Interviewer: The target is an N-acetyltransferase domain-containing protein from Emiliania huxleyi.

Target sequence: MSPLGTALVLLHWPLAAAALWDLRALAVRPAAPSEAPVLLSRLVRERMNPLSVDPERFLVAWDEPNGIAAFGQIRPLGSDASELASLVVEPRYRGLGVGTMLAAKLLARHRSGADSSKPLYLVTLQRTQPFYERLGFAPVSSPPTEMRLEVAAGSVVARLAAGQNLVCMSSCQHDRKSDT

Starting minibinder: SSVELSILKKAALIPYYSEMLEAIKKAKEKDDDDDDDDDEFDELYEQIQQKMNSKIEEMKKLAS

Backbone model:
């Protein structure tokens, strides 16, 4: 076959990859109560806090043929703050923008909900800080009291396992009080 | 069921905090000459252990 046959094969490859990756096919919804055990199991796999599983706090990105693609939550942090936590993207969906999409949905849920006036925090690895900075978070120098113990201990784990520290970040609305 | 979830949470709780406790112990062993660092690791260890024990007791009350 001529070079045209080779070019046609190359042109079809991107279309097959695009068909396998379609963020619009993911339905984002609250977790069902029946999903609490699988969420817990996956948090254990990821070495995340297993005590924070309350299905109604979670959003799930659902891929109808294959099930849960990602999940994460907004949870109380004491009486006066909230935490974006437990953000997990299943391995087959990593590197496809699913984490960014779900984090944005969680942020929108917080900002439209009853706790919208509360500051929103998260804890992540230092190497992951740029990801959350693109979502409007900024590092804070002192974690809220309610998370200080786990940040301190988790940093020891992260240093030994990965040479990383944990960083606490807050959702920072760009401060433009002088503008309007 | 709520009983199955409670059992799974209890089974996950101990490894979660135990990893932190082991990391703190290992970090203290690597630190050789700074007494201030030793005090910080000892205090952190005790605080994590106390938190784990408190959560275990909380889970026992929910199961009874």
């Amino acid at each position: 076959m001529s070079p045209l046959g080779t070019a046609l094969v190359l042109l079809h490859w991107p279309l097959a990859a695009a068909a396998l990756w379609d963020l619009r096919a993911l339905a984002v919804r609250p977790a069902a109560p029946s999903e609490a055990p699988v969420l817990l199991s996956r948090l254990v796999r990821e070495r995340m806090n297993p005590l924070s599983v309350d299905p109604e706090r979670f959003l799930v990105a659902w891929d109808e043929p294959n099930g849960i693609a990602a999940f994460g939550q907004i949870r109380p942090l004491g009486s006066d703050a909230s935490e974006l936590a437990s953000l997990v993207v299943e391995p087959r969906y990593r590197g496809l923008g699913v984490g960014t999409m779900l984090a944005a949905k969680l942020l929108a849920r917080h900002r439209s909900g009853a706790d919208s006036s509360k500051p929103l925090y998260l804890v992540t690895l230092q190497r992951t800080q740029p990801f959350y900075e693109r979502l409007g978070f900024a590092p804070v120098s002192s974690p809220p009291t309610e998370m200080r113990l786990e940040v301190a201990a988790g940093s020891v784990v992260a240093r030994l396992a990965a040479g990383q520290n944990l960083v606490c970040m807050s959702s920072c609305q760009h401060d433009r009080k002088s503008d309007t | 069921s709520s009983v199955e979830l409670s059992i799974l949470k209890k089974a996950a709780l101990i490894p979660y905090y135990s990893e932190m406790l082991e990391a703190i112990k290992k970090a203290k062993e690597k630190d050789d000459d700074d007494d201030d660092d030793d005090d910080e690791f000892d205090e952190l260890y005790e605080q994590i252990q106390q938190k784990m024990n408190s959560k275990i007791e909380e889970m026992k009350k929910l199961a009874s």

Designer: Every structure and change in binding here is predicted, not measured.

Interviewer: The first trial changes the binder's methionine 20 to tyrosine, alanine 23 to leucine, alanine 27 to serine and glutamine 47 to isoleucine. Does it at least match the starting parent?

Designer: No, it is predicted to fall far short, with no reliable placement on the target. In the parent, Met20 and Ala23 lie against target Val157 and its neighbours. Larger residues may crowd that helix, but no single mutation can be blamed.

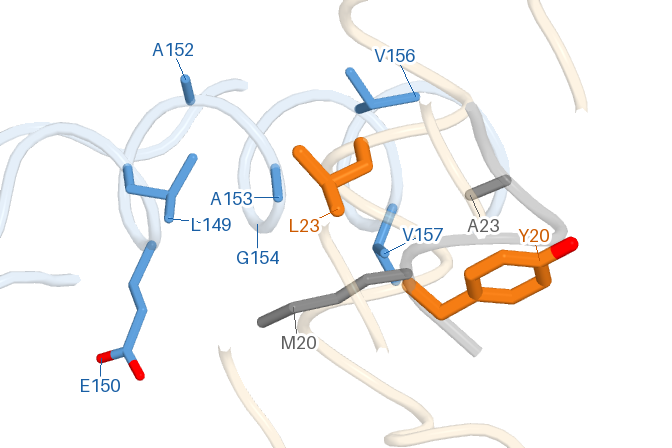
Methionine 20 to tyrosine and alanine 23 to leucine, overlaid on the parent's pose near target Ala153, Val156 and Val157, with old side chains gray, new ones orange and target residues blue. Here and below, any dashes link polar atoms that lie close in one sampled model; some don't hold up in repeat predictions, and the text doesn't count them.

Interviewer: What are leucine 8 to asparagine, tyrosine 16 to histidine, alanine 27 to glycine and phenylalanine 41 to valine likely to do together?

Designer: Likely diminish binding greatly, and the pose becomes uncertain. The parent's Leu8 touches target Leu40, while Tyr16 rests on the target's Met48–Pro50 loop. Losing hydrophobic surface could hurt, as could a helix-loosening glycine.

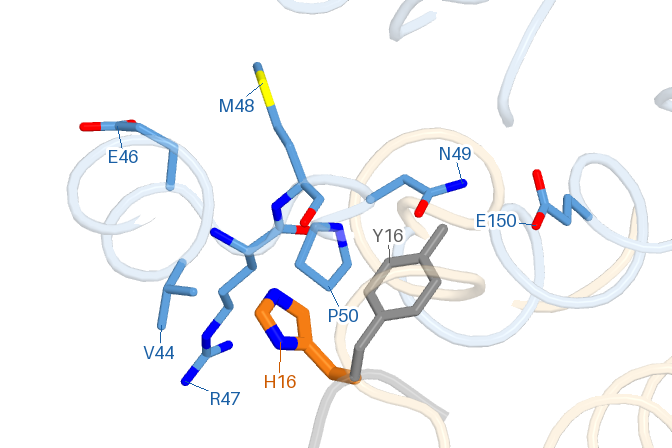
Tyrosine 16 to histidine, overlaid on the parent's pose by target Met48, Asn49 and Pro50.

Interviewer: Is combining leucine 5 to arginine, glutamate 19 to arginine, lysine 30 to methionine and isoleucine 48 to asparagine bad news?

Designer: Yes, very bad for predicted binding, and no convincing complex emerges. Glu19 forms a salt bridge with target Arg47, which another arginine would probably repel. Hydrophobic contacts from binder Leu5 and Ile48 are also at stake, so the cause is unresolved.

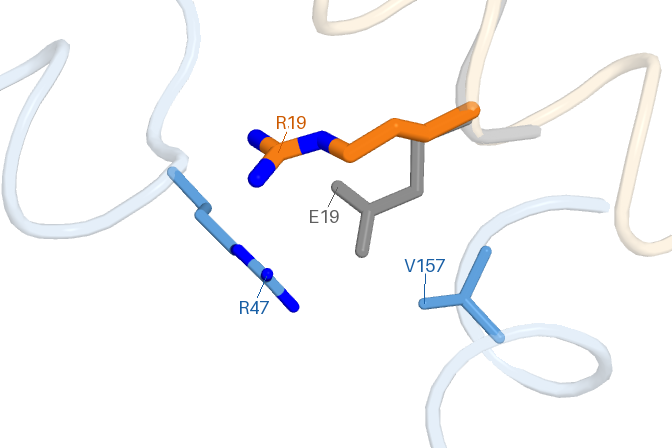
Glutamate 19 to arginine, overlaid on the parent's pose near target Arg47 and Val157.

Interviewer: Which way does affinity move with tyrosine 16 to arginine alone?

Designer: Sharply downward, in the prediction. Arginine hydrogen-bonds to the backbone of target Arg47 but gives up the ring's packing against target Met48, Asn49 and Pro50. That loop seems to favor a broad aromatic face.

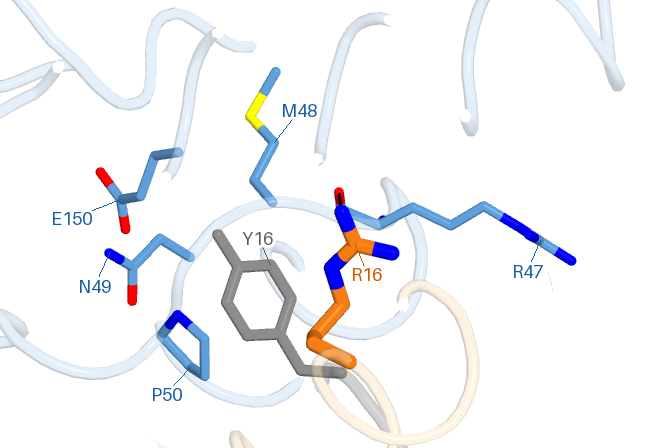
Tyrosine 16 to arginine, beside target Arg47, Met48, Asn49 and Pro50.

Interviewer: In which direction does leucine 13 to alanine push binding?

Designer: Upward, as modelled, so this becomes the parent. Alanine still touches target Leu51, and now binder Lys9 and Tyr17 reach it too. Binder Tyr16 also gains a hydrogen bond to target Glu150. The smaller side chain may let the first helix settle closer.

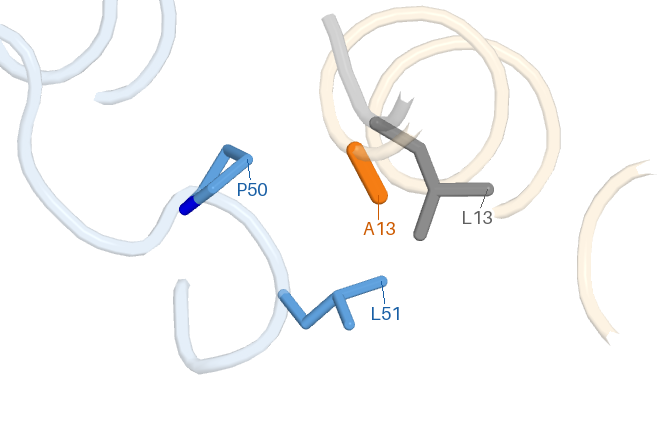
Leucine 13 to alanine, next to target Pro50 and Leu51.

Interviewer: Does methionine 20 to asparagine hold up against this new parent?

Designer: No, it is computed to be far weaker, with no dependable pose. Methionine sits on target Ala153 and Val157, a nonpolar patch that probably cannot satisfy a short, polar amide.

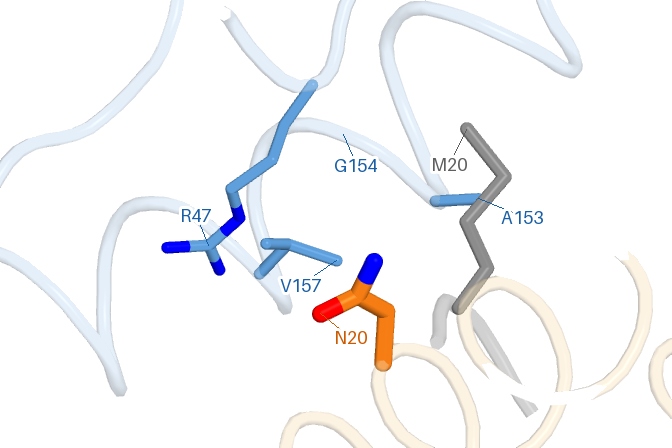
Methionine 20 to asparagine, overlaid on the parent's pose near target Ala153 and Val157.

Interviewer: What is alanine 23 to glutamate likely to do?

Designer: Likely diminish binding. The side chain's contacts shift from target Val156 and Val157 to Val157 and Leu160. Binder Phe41 picks up Val156, but Tyr16 loses its hydrogen bond. A larger, charged residue seems a poor fit among these hydrophobic groups.

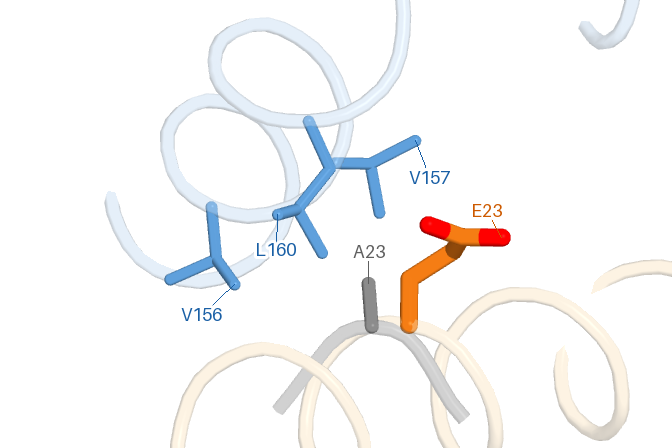
Alanine 23 to glutamate, by target Val156, Val157 and Leu160.

Interviewer: Is it bad news to combine tyrosine 17 to methionine, alanine 27 to glutamine, lysine 30 to alanine and leucine 44 to isoleucine?

Designer: Yes, predicted binding drops steeply. Ile44 retains target Ala152 and Ala153, and Gln27 reaches target Val156. However, position 17 lets go of target Leu51, Ala23 leaves Val156, and Tyr16's hydrogen bond disappears. Each mutation's share is unclear.

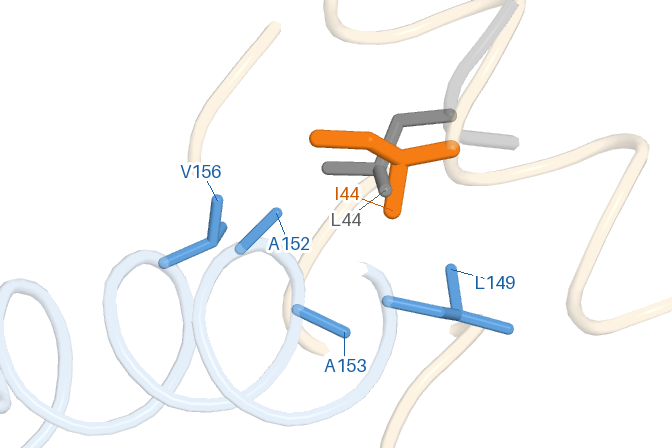
Leucine 44 to isoleucine, near target Ala152, Ala153 and Val156.

Interviewer: Where does affinity go with lysine 26 to proline?

Designer: Far down, by prediction. The lysine only grazes target Leu160, so its own contact probably matters little. Proline lacks the backbone hydrogen a helix needs, and distortion could explain why nearby Ala23 loses both target Val156 and Val157.

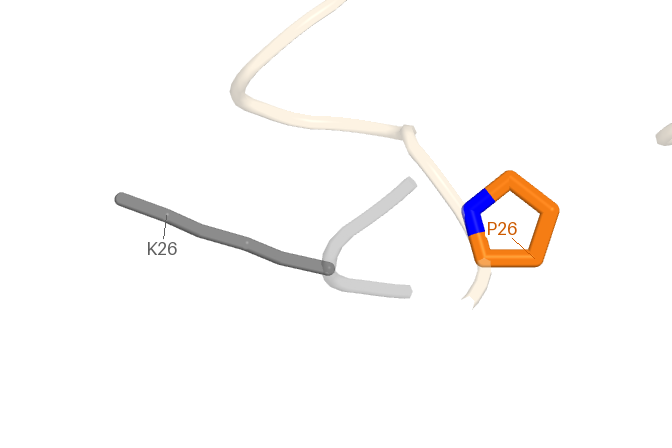
Lysine 26 to proline, with the parent overlaid on the new pose and no target residue close enough to draw.

Interviewer: Which way does isoleucine 48 to methionine push binding?

Designer: Downward, in the model. Both residues, on the second helix, touch target Leu149 and Ala153, though Tyr16's hydrogen bond is lost. The more rigid, branched isoleucine may position the binder better, but the contacts leave that open.

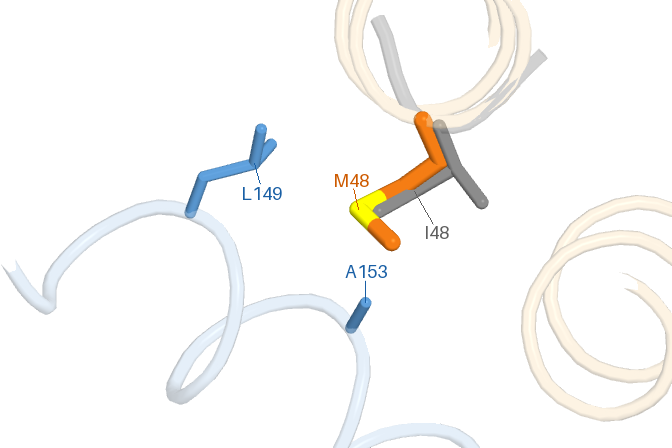
Isoleucine 48 to methionine, against target Leu149 and Ala153.

Interviewer: Is lysine 9 to glutamine at least as good as the parent?

Designer: Yes, it roughly matches in predicted binding, and the parent stays. Glutamine keeps contact with target Leu40 and Val53, including the hydrogen bond to Val53's backbone. It trades packing on target Leu51 for a bond to the Ser52 backbone, apparently an even exchange.

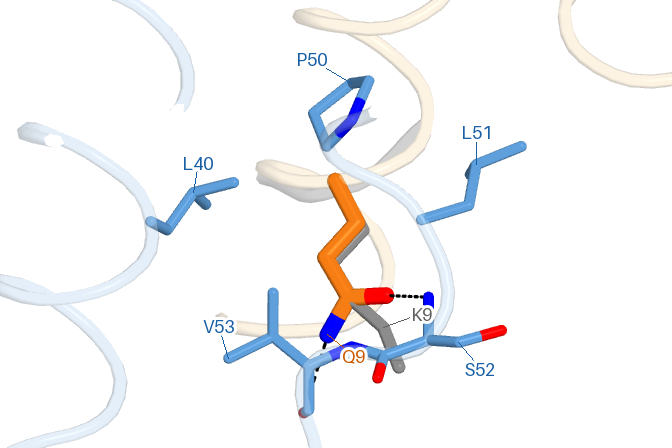
Lysine 9 to glutamine, beside target Leu40, Leu51, Ser52 and Val53.

Interviewer: What should we expect from leucine 44 to tryptophan?

Designer: Much weaker binding is expected. Tryptophan keeps target Ala152 but loses Ala153, which binder Ile24 now touches. Binder Ala23, Gln47 and Lys55 each lose a contact too, suggesting that the bulky ring displaces both helices.

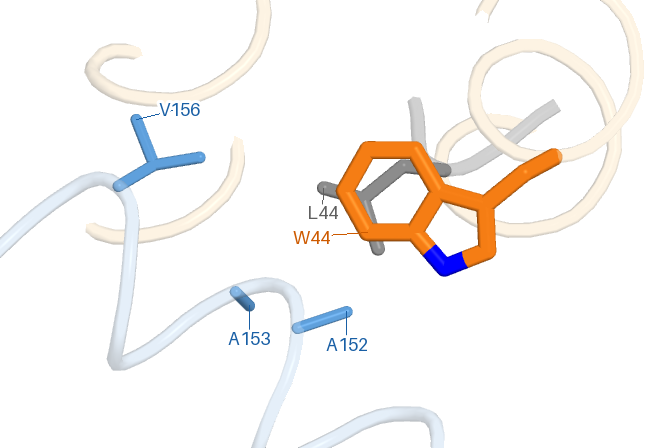
Leucine 44 to tryptophan near target Ala152, Ala153 and Val156, with the parent overlaid on the new pose.

Interviewer: Is leucine 8 to methionine bad news?

Designer: Neither good nor bad, by prediction, so the parent is unchanged. Leucine only brushes target Leu40, whereas methionine rests on both Leu40 and Pro37. The contacts don't explain why this brings no gain.

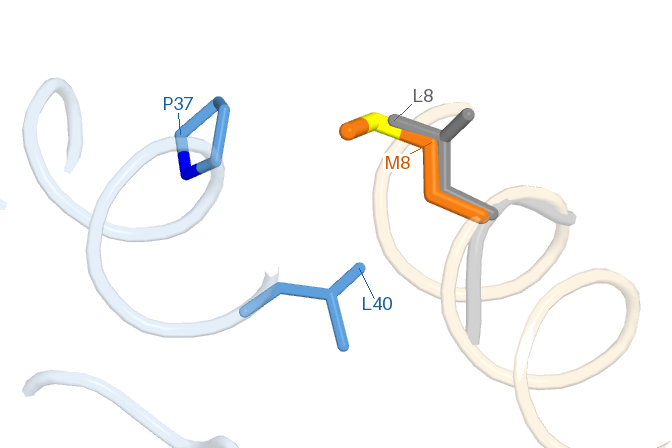
Leucine 8 to methionine, by target Pro37 and Leu40.

Interviewer: How does affinity move with leucine 8 to valine, alanine 27 to serine, isoleucine 48 to glutamate and lysine 51 to phenylalanine?

Designer: Steeply downward, as computed, leaving no trustworthy pose. In the parent, Ile48 and Lys51 both lean on target Leu149. Burying glutamate there could be costly, although this trial cannot single it out.

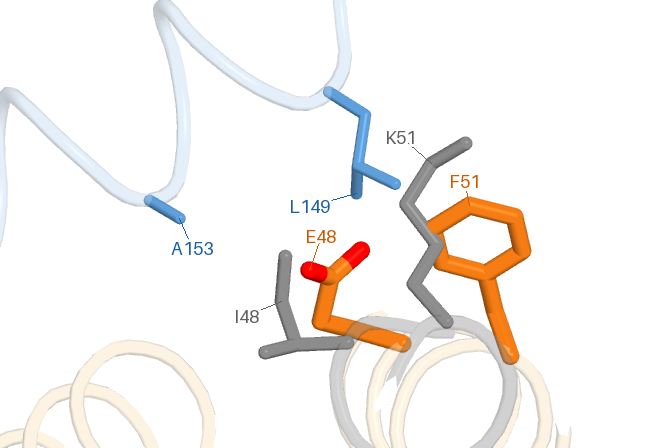
Isoleucine 48 to glutamate and lysine 51 to phenylalanine, overlaid on the parent's pose near target Leu149 and Ala153.

Interviewer: In which direction do leucine 5 to phenylalanine, leucine 8 to methionine, lysine 9 to glutamine and lysine 51 to arginine push binding?

Designer: Upward, the prediction says, and all four are kept. Where Leu5 touches only target Ala36, phenylalanine also covers Pro37, Leu40 and Val53. Met8 meets target Leu40, Gln9 makes its backbone hydrogen bonds, and Arg51 stays on target Leu149. The mutations at 8 and 9 are each neutral alone, so the ring filling that hydrophobic patch is a plausible but unproven cause.

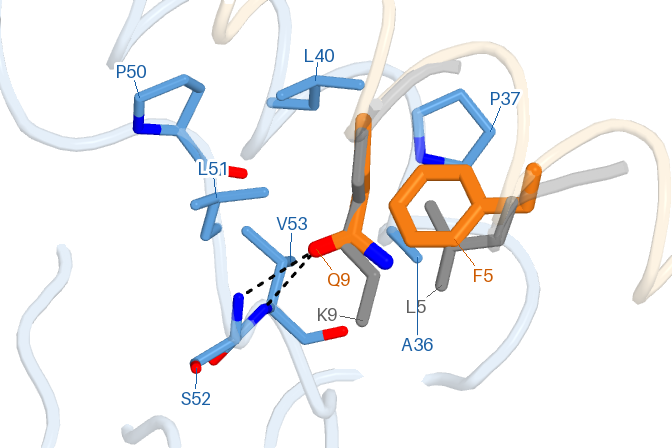
Lysine 9 to glutamine and leucine 5 to phenylalanine, near target Ala36, Pro37, Leu40, Ser52 and Val53.

Interviewer: Which design comes out best?

Designer: That one, which also carries Ala13. Its modelled interface is confident, and it is predicted to bind far better than the start.

Final sequence: SSVEFSIMQKAAAIPYYSEMLEAIKKAKEKDDDDDDDDDEFDELYEQIQQRMNSKIEEMKKLAS

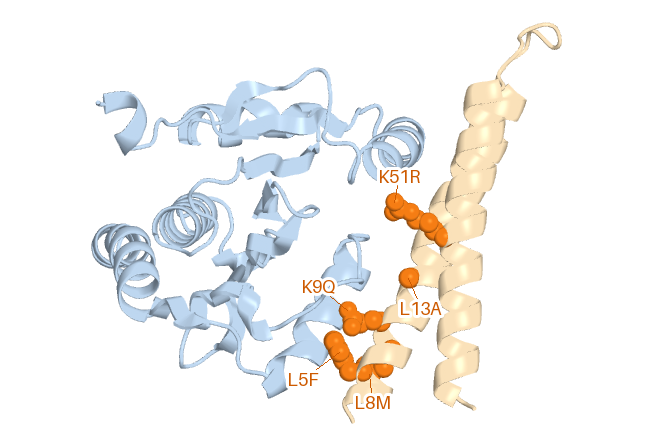
The final complex, with the target pale blue, the binder pale orange and side chains that differ from the start as orange spheres.

Interviewer: What does this target want from a binder?

Designer: The predictions favor nonpolar side chains of the right size along the target helix from Leu149 to Leu160: binder Met20, Ala23, Leu44 and Ile48. Against the target's Arg47–Val53 loop, they favor a small residue at 13, tyrosine at 16, and a hydrogen-bond donor such as lysine or glutamine at 9. The best design also keeps Glu19 paired with target Arg47 and sets Phe5 by target Leu40, though neither is tested alone. The predictions argue against polar or charged residues at 20 and 23, arginine at 16, methionine at 48, tryptophan's bulk at 44 and proline within the first helix.